# Tuning a nanobody against a bacterial nucleotidyl transferase domain protein

The target was a bacterial polymerase nucleotidyl transferase domain-containing protein: MIRRRKADTYAALNYTGVEDAMVTRLERAEILSYLHHHRDRLLGQYSLETIGVFGSVARSSYTEDSDVDLVVRFLPGTRRIHALKSALRSELEEAFGRPVQVASEKYIKPYYRSKILSETVYV

The starting binder was a 122-residue nanobody: QVQLQESGGGLVQAGGSLRLSCAASGTTLPISTMGWYRQAPGKERELVASITSGGITNYADSVKGRFTISRDNAKNTVYLQMNSLKPEDTAVYYCAVTIRSTGIYPDTETYWGQGTQVTVSS

Residues are numbered sequentially along each chain, not by an antibody scheme.

The nanobody's CDR2 loop lay against a helical stretch of the target carrying Asp40, Leu43 and Gly44. CDR3 met the target's strand residues Glu49, Thr50 and Arg73, while CDR1 and the framework covered a target loop at Leu75 and Pro76. All structures and binding effects here were computed rather than measured.

## Serine in place of Thr52

Thr52, in CDR2, hydrogen-bonded to target Asp40 and rested against target Leu43. The serine mutant was predicted to bind less strongly than the starting design. It had no reliable pose, but serine lacks threonine's methyl group, so lost packing is a plausible cause.

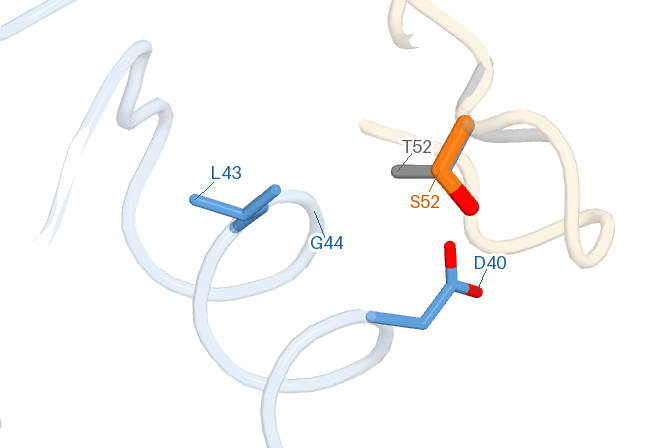
Serine (orange) in place of Thr52 (gray), overlaid on the earlier pose, with target Asp40, Leu43 and Gly44 (blue). Here and below, any dashes link polar atoms that lie close in one sampled model; the description keeps to bonds found in a majority of the models.

## Threonine in place of Asp107, arginine in place of Thr108

In CDR3, Asp107 formed a salt bridge with target Arg73, while Thr108 touched target Thr50 and made a backbone hydrogen bond to Arg73. Following both substitutions, predicted binding was worse than at the start. The placement was uncertain, though a more positive loop may repel Arg73.

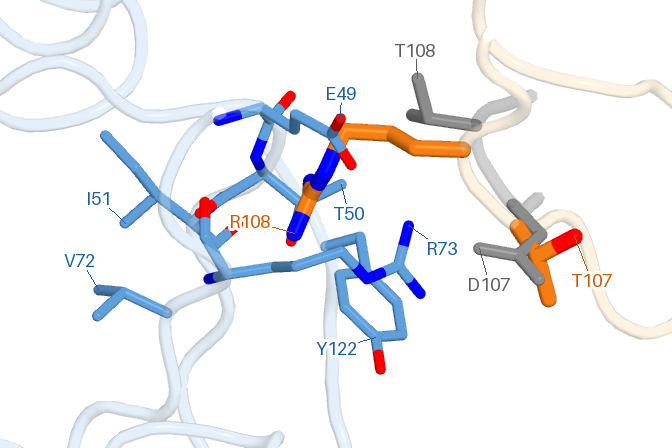
Thr107 and Arg108 overlaid on the earlier pose, near target Glu49, Thr50 and Arg73.

## Tyrosine in place of Gly54

The backbone of Gly54, in CDR2, hydrogen-bonded to target Asp40. Tyrosine destabilized the modelled complex relative to the start. No dependable pose emerged; perhaps this turn needs glycine's backbone freedom.

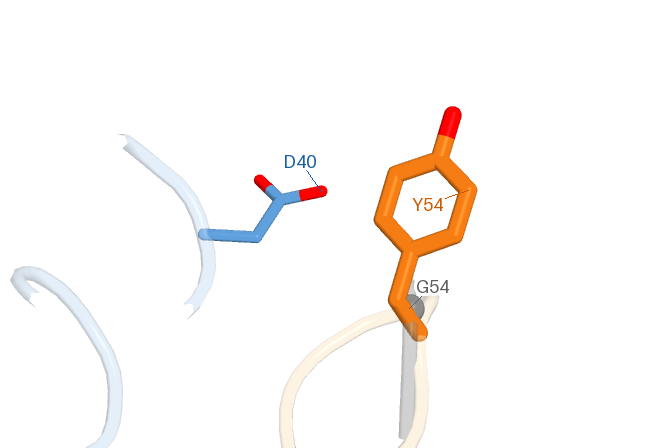
Tyrosine in place of Gly54, with target Asp40.

## Arginine in place of Ser50

Ser50, in CDR2, only grazed target Leu75. The arginine mutant was expected to bind less strongly than the starting design. It could not be placed with confidence, and a long, charged side chain may fit poorly beside that leucine.

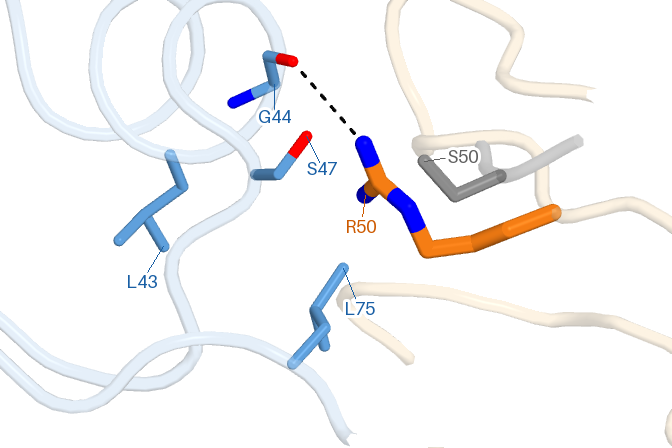
Arginine in place of Ser50, with target Leu43, Gly44, Ser47 and Leu75.

## Arginine in place of Thr108

This time Thr108, which touched target Thr50 and Arg73, was changed alone. After the substitution, the target was predicted to be bound less well than at the start. The contacts were unresolved, but arginine was unfavorable even with binder Asp107 retained, possibly through bulk or charge.

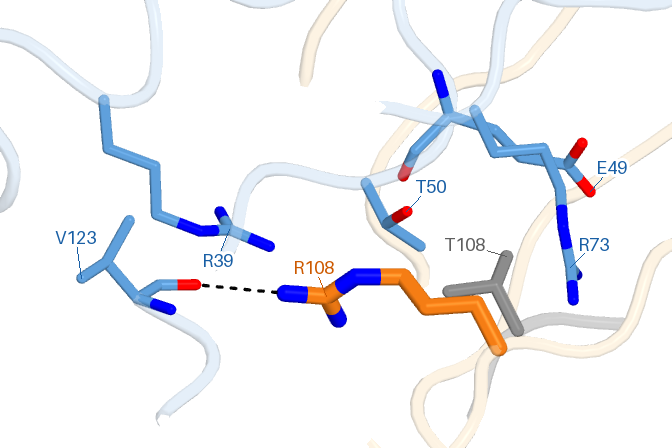
Arginine in place of Thr108, near target Glu49, Thr50 and Arg73.

## Arginine in place of Gly54

Arginine put a positive charge where Gly54's backbone had bonded to the target's acidic Asp40. The computed outcome was a less stable complex than the original. With no trustworthy pose, there was no evidence of a salt bridge.

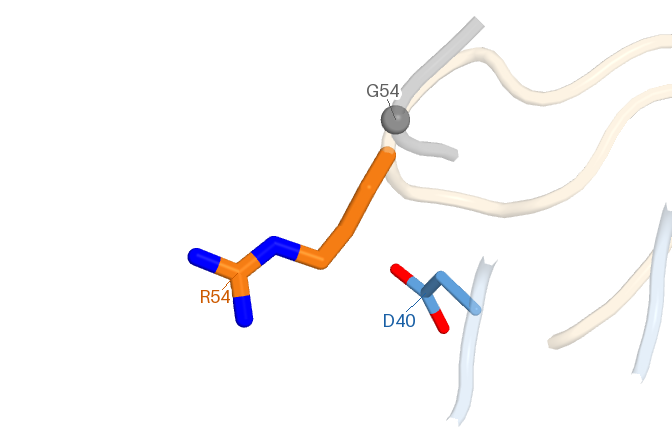
Arginine in place of Gly54, with target Asp40.

## Valine in place of Gly55

Gly55, next along CDR2, lightly brushed target Asp40. The valine mutant was predicted to bind more weakly than the starting design. Its pose was unclear, but a branched residue might strain the turn.

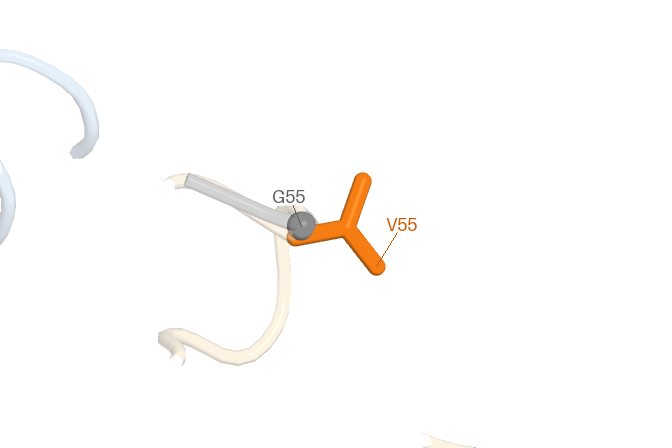
Valine in place of Gly55, with no target residue near enough to draw.

## Aspartate in place of Ser32, glutamate in place of Ile56

Ser32, in CDR1, skimmed target Arg39 and Leu43, and Ile56, in CDR2, lay against target Asp40 and Gly44. Following these substitutions, modelled binding was worse than at the start, with no settled pose. Repulsion from Asp40 is plausible, although neither change can be singled out.

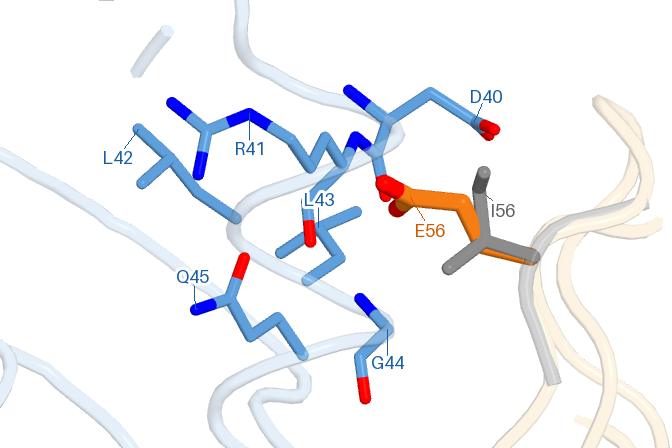
Glutamate in place of Ile56, overlaid on the earlier pose, near target Asp40, Arg41 and Gly44.

## Asparagine in place of Gly54

Asparagine, common in turns, replaced the glycine bonded to target Asp40. It destabilized the predicted complex relative to the start and left the pose in doubt. Aromatic, charged and small polar replacements had all lost, suggesting that this position favors having no side chain.

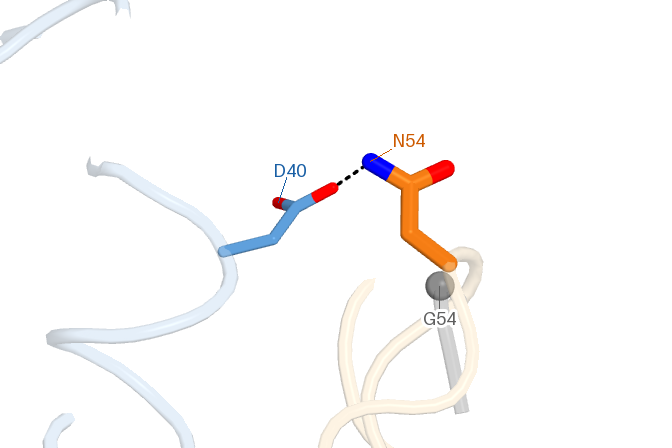
Asparagine in place of Gly54, with target Asp40.

## Arginine in place of Ile104

Ile104, in CDR3, had no lasting contact with the target. The arginine mutant was predicted to bind far more strongly than the starting design and became the best design so far.

Arg104 made no lasting contact either. Nearby, binder Arg100 settled against target Arg39, binder Tyr105 hydrogen-bonded to target Arg113, and binder Asp107 met target Tyr122. Binder Thr108 lost its backbone bond to target Arg73. The benefit was probably indirect: arginine tolerates solvent better than isoleucine and may have favored a different loop shape.

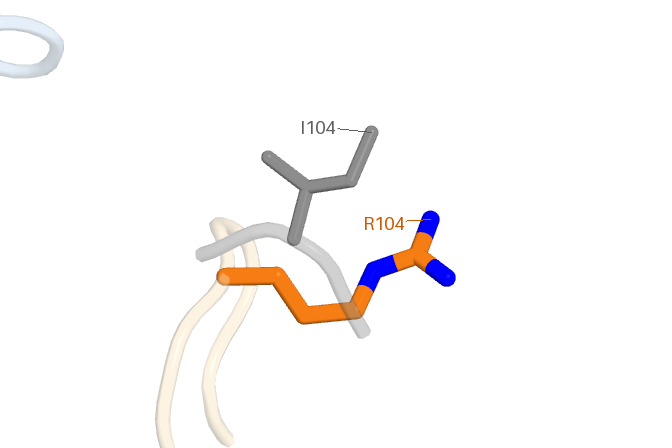
Arginine in place of Ile104, with no target residue near enough to draw.

## Leucine in place of Ile56

With Arg104 carried forward, binder Ile56 touched target Asp40, Arg41 and Gly44. After the switch to leucine, predicted binding was far worse than for the best design so far. No reliable pose was available to explain why so modest a change cost so much.

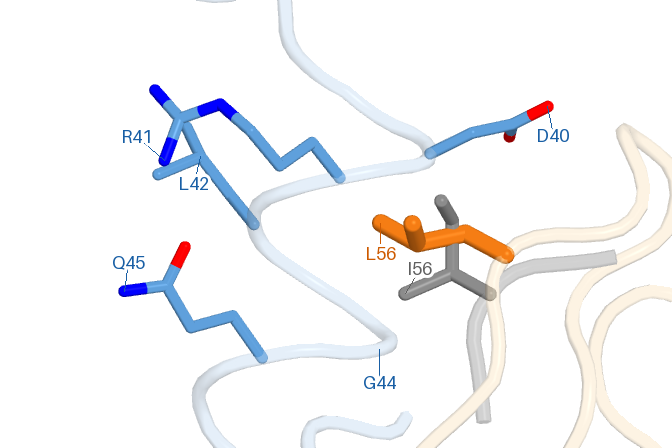
Leucine in place of Ile56, near target Asp40, Arg41 and Gly44.

## Tyrosine in place of Arg100

Arg100, in CDR3, leaned on target Arg39 despite their like charges and hydrogen-bonded to the backbone of target Val123. Tyrosine greatly destabilized the modelled complex compared with the Arg104 design. The pose was uncertain, but arginine's bond and packing may have outweighed the repulsion.

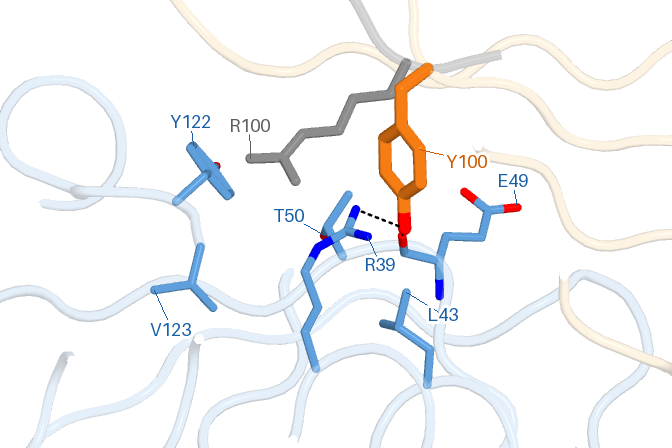
Tyrosine in place of Arg100, near target Arg39 and Val123.

## Lysine in place of Tyr105

Tyr105, in CDR3, hydrogen-bonded to target Arg113 and nestled against target Leu117 and Tyr122. The lysine mutant was expected to bind far less strongly than the best design so far.

Lys105 held no steady contact. Binder Asp107 also left target Tyr122, and binder Asn58 lost its bond to the backbone of target Gln45. A flexible cation probably suits neither the hydrophobic patch nor nearby Arg113.

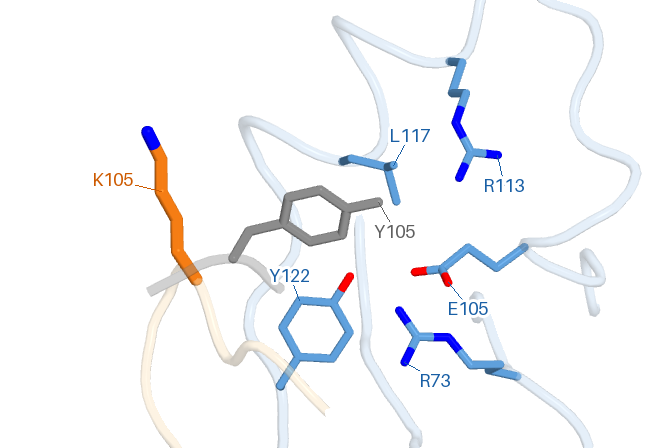
Lysine in place of Tyr105, with target Arg113, Leu117 and Tyr122.

## Phenylalanine in place of Tyr105

Phenylalanine kept Tyr105's ring but removed the hydroxyl available to target Arg113. Following this substitution, computed binding was worse than for the best design so far, though the drop was smaller than with lysine.

Phe105 only grazed target Tyr122, and binder Ile56 lost touch with target Arg41. The hydroxyl may help seat the ring.

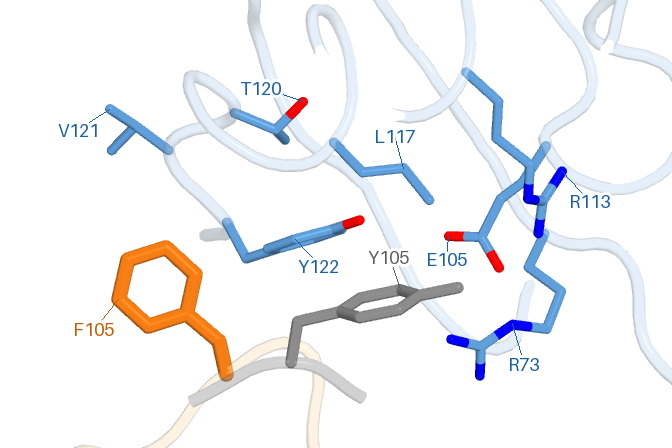
Phenylalanine in place of Tyr105, with target Arg113, Leu117 and Tyr122.

## Phenylalanine in place of Thr98

Thr98, in CDR3, scarcely reached target Glu49 and Leu75. Phenylalanine stabilized the predicted complex relative to the Arg104 design and was carried forward.

Phe98 pressed against target Glu49, Leu75 and Pro76, probably filling space that threonine left open. Binder Tyr37 gained a hydrogen bond to Pro76's backbone, and binder Pro106 met target Tyr122, although CDR2 gave up some contact with target Asp40, Arg41 and Gln45.

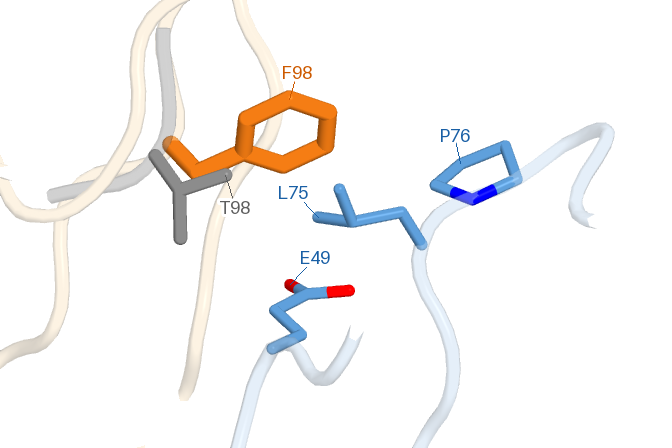
Phenylalanine in place of Thr98, with target Glu49, Leu75 and Pro76.

## Phenylalanine in place of Ile56

Binder Ile56 now rested on target Asp40 and Gly44. The phenylalanine mutant was predicted to bind about as strongly as the best design so far and was not kept.

Phe56 touched target Asp40 and Arg41, while binder Thr52 and Asn58 regained contacts with target Asp40 and Gln45, respectively. The rearrangement seems to have been an even trade.

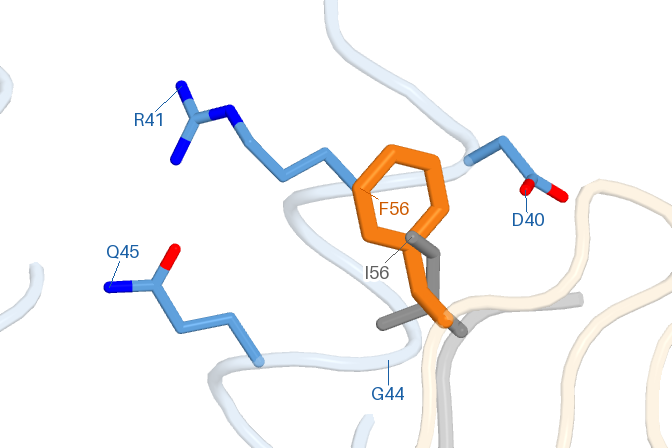
Phenylalanine in place of Ile56, near target Asp40, Arg41 and Gly44.

## Leucine in place of Ile56, valine in place of Ile99

Ile56 still lay on target Asp40 and Gly44, whereas Ile99, in CDR3, had no persistent target contact. Following both substitutions, the target was predicted to be bound better than by the best design so far, and both were kept.

Leu56 sat against target Arg41 and Gly44; Val99 made no steady contact. Binder Ser32 and Arg100 gained contacts with target Arg39, and binder Tyr105 met target Glu105, while binder Pro106 left target Tyr122. Leucine had fared badly earlier, so its effect may depend on Phe98 or Val99. The gain cannot be assigned to either substitution alone.

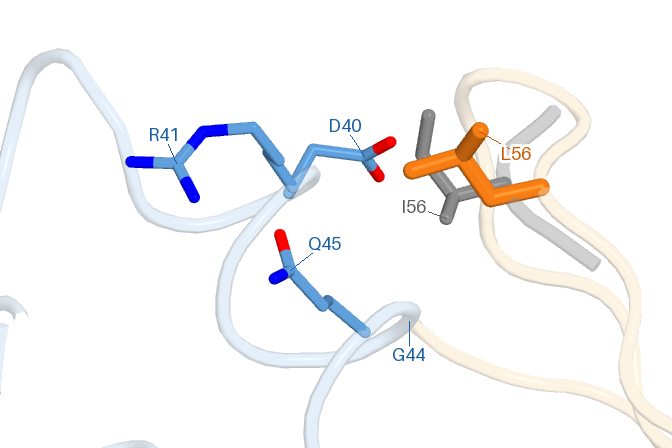
Leucine in place of Ile56, with target Asp40, Arg41, Gly44 and Gln45.

## Leucine in place of Ser50

Binder Ser50 still only brushed target Leu75. The computed outcome of leucine was a far less stable complex than with the best design so far.

Leu50 contacted target Gly44, Ser47 and Leu75, and a few contacts returned elsewhere. However, binder Ser32 and Ser53 lost hydrogen bonds to target Arg39 and Asp40, respectively, and binder Thr33 came off Leu75. As with arginine here, extra bulk may have displaced its neighbors.

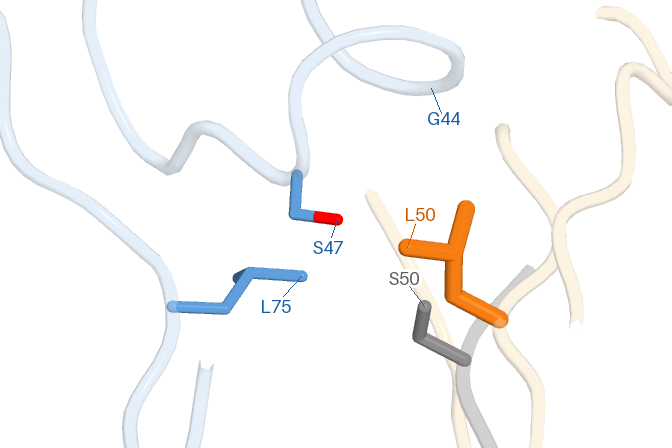
Leucine in place of Ser50, with target Gly44, Ser47 and Leu75.

## What this target wants from a binder

The best design overall, predicted to bind far better than the start and with a confidently modelled interface, carried Leu56, Phe98, Val99 and Arg104: QVQLQESGGGLVQAGGSLRLSCAASGTTLPISTMGWYRQAPGKERELVASITSGGLTNYADSVKGRFTISRDNAKNTVYLQMNSLKPEDTAVYYCAVFVRSTGRYPDTETYWGQGTQVTVSS

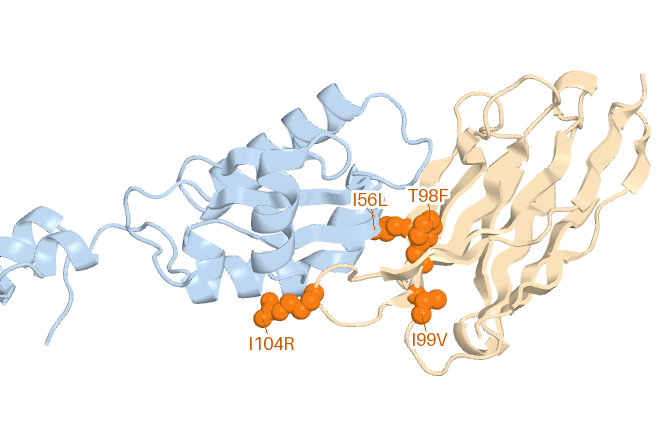
The final complex, with the target pale blue, the binder pale orange and the substituted side chains as orange spheres.

Against the target's Asp40 helix, the predictions favor a compact CDR2: a small Ser50, hydrogen bonds from Thr52 and Ser53, and glycines at 54 and 55. Binder position 56 suits a hydrophobic side chain, with the preferred shape apparently depending on the surrounding sequence.

In CDR3, they favor an aromatic Phe98 against target Leu75 and Pro76, Arg100 reaching the backbone of target Val123, and Tyr105, hydroxyl included, against target Leu117 and Tyr122. The binder's small, polar Thr108 and Thr110 hydrogen-bond to target Glu49. Arginine is preferred to isoleucine at binder position 104, even without steady contact.

The predictions argue against bulk at binder position 50, replacing the CDR2 glycines, arginine at 108, and paired acids at 32 and 56.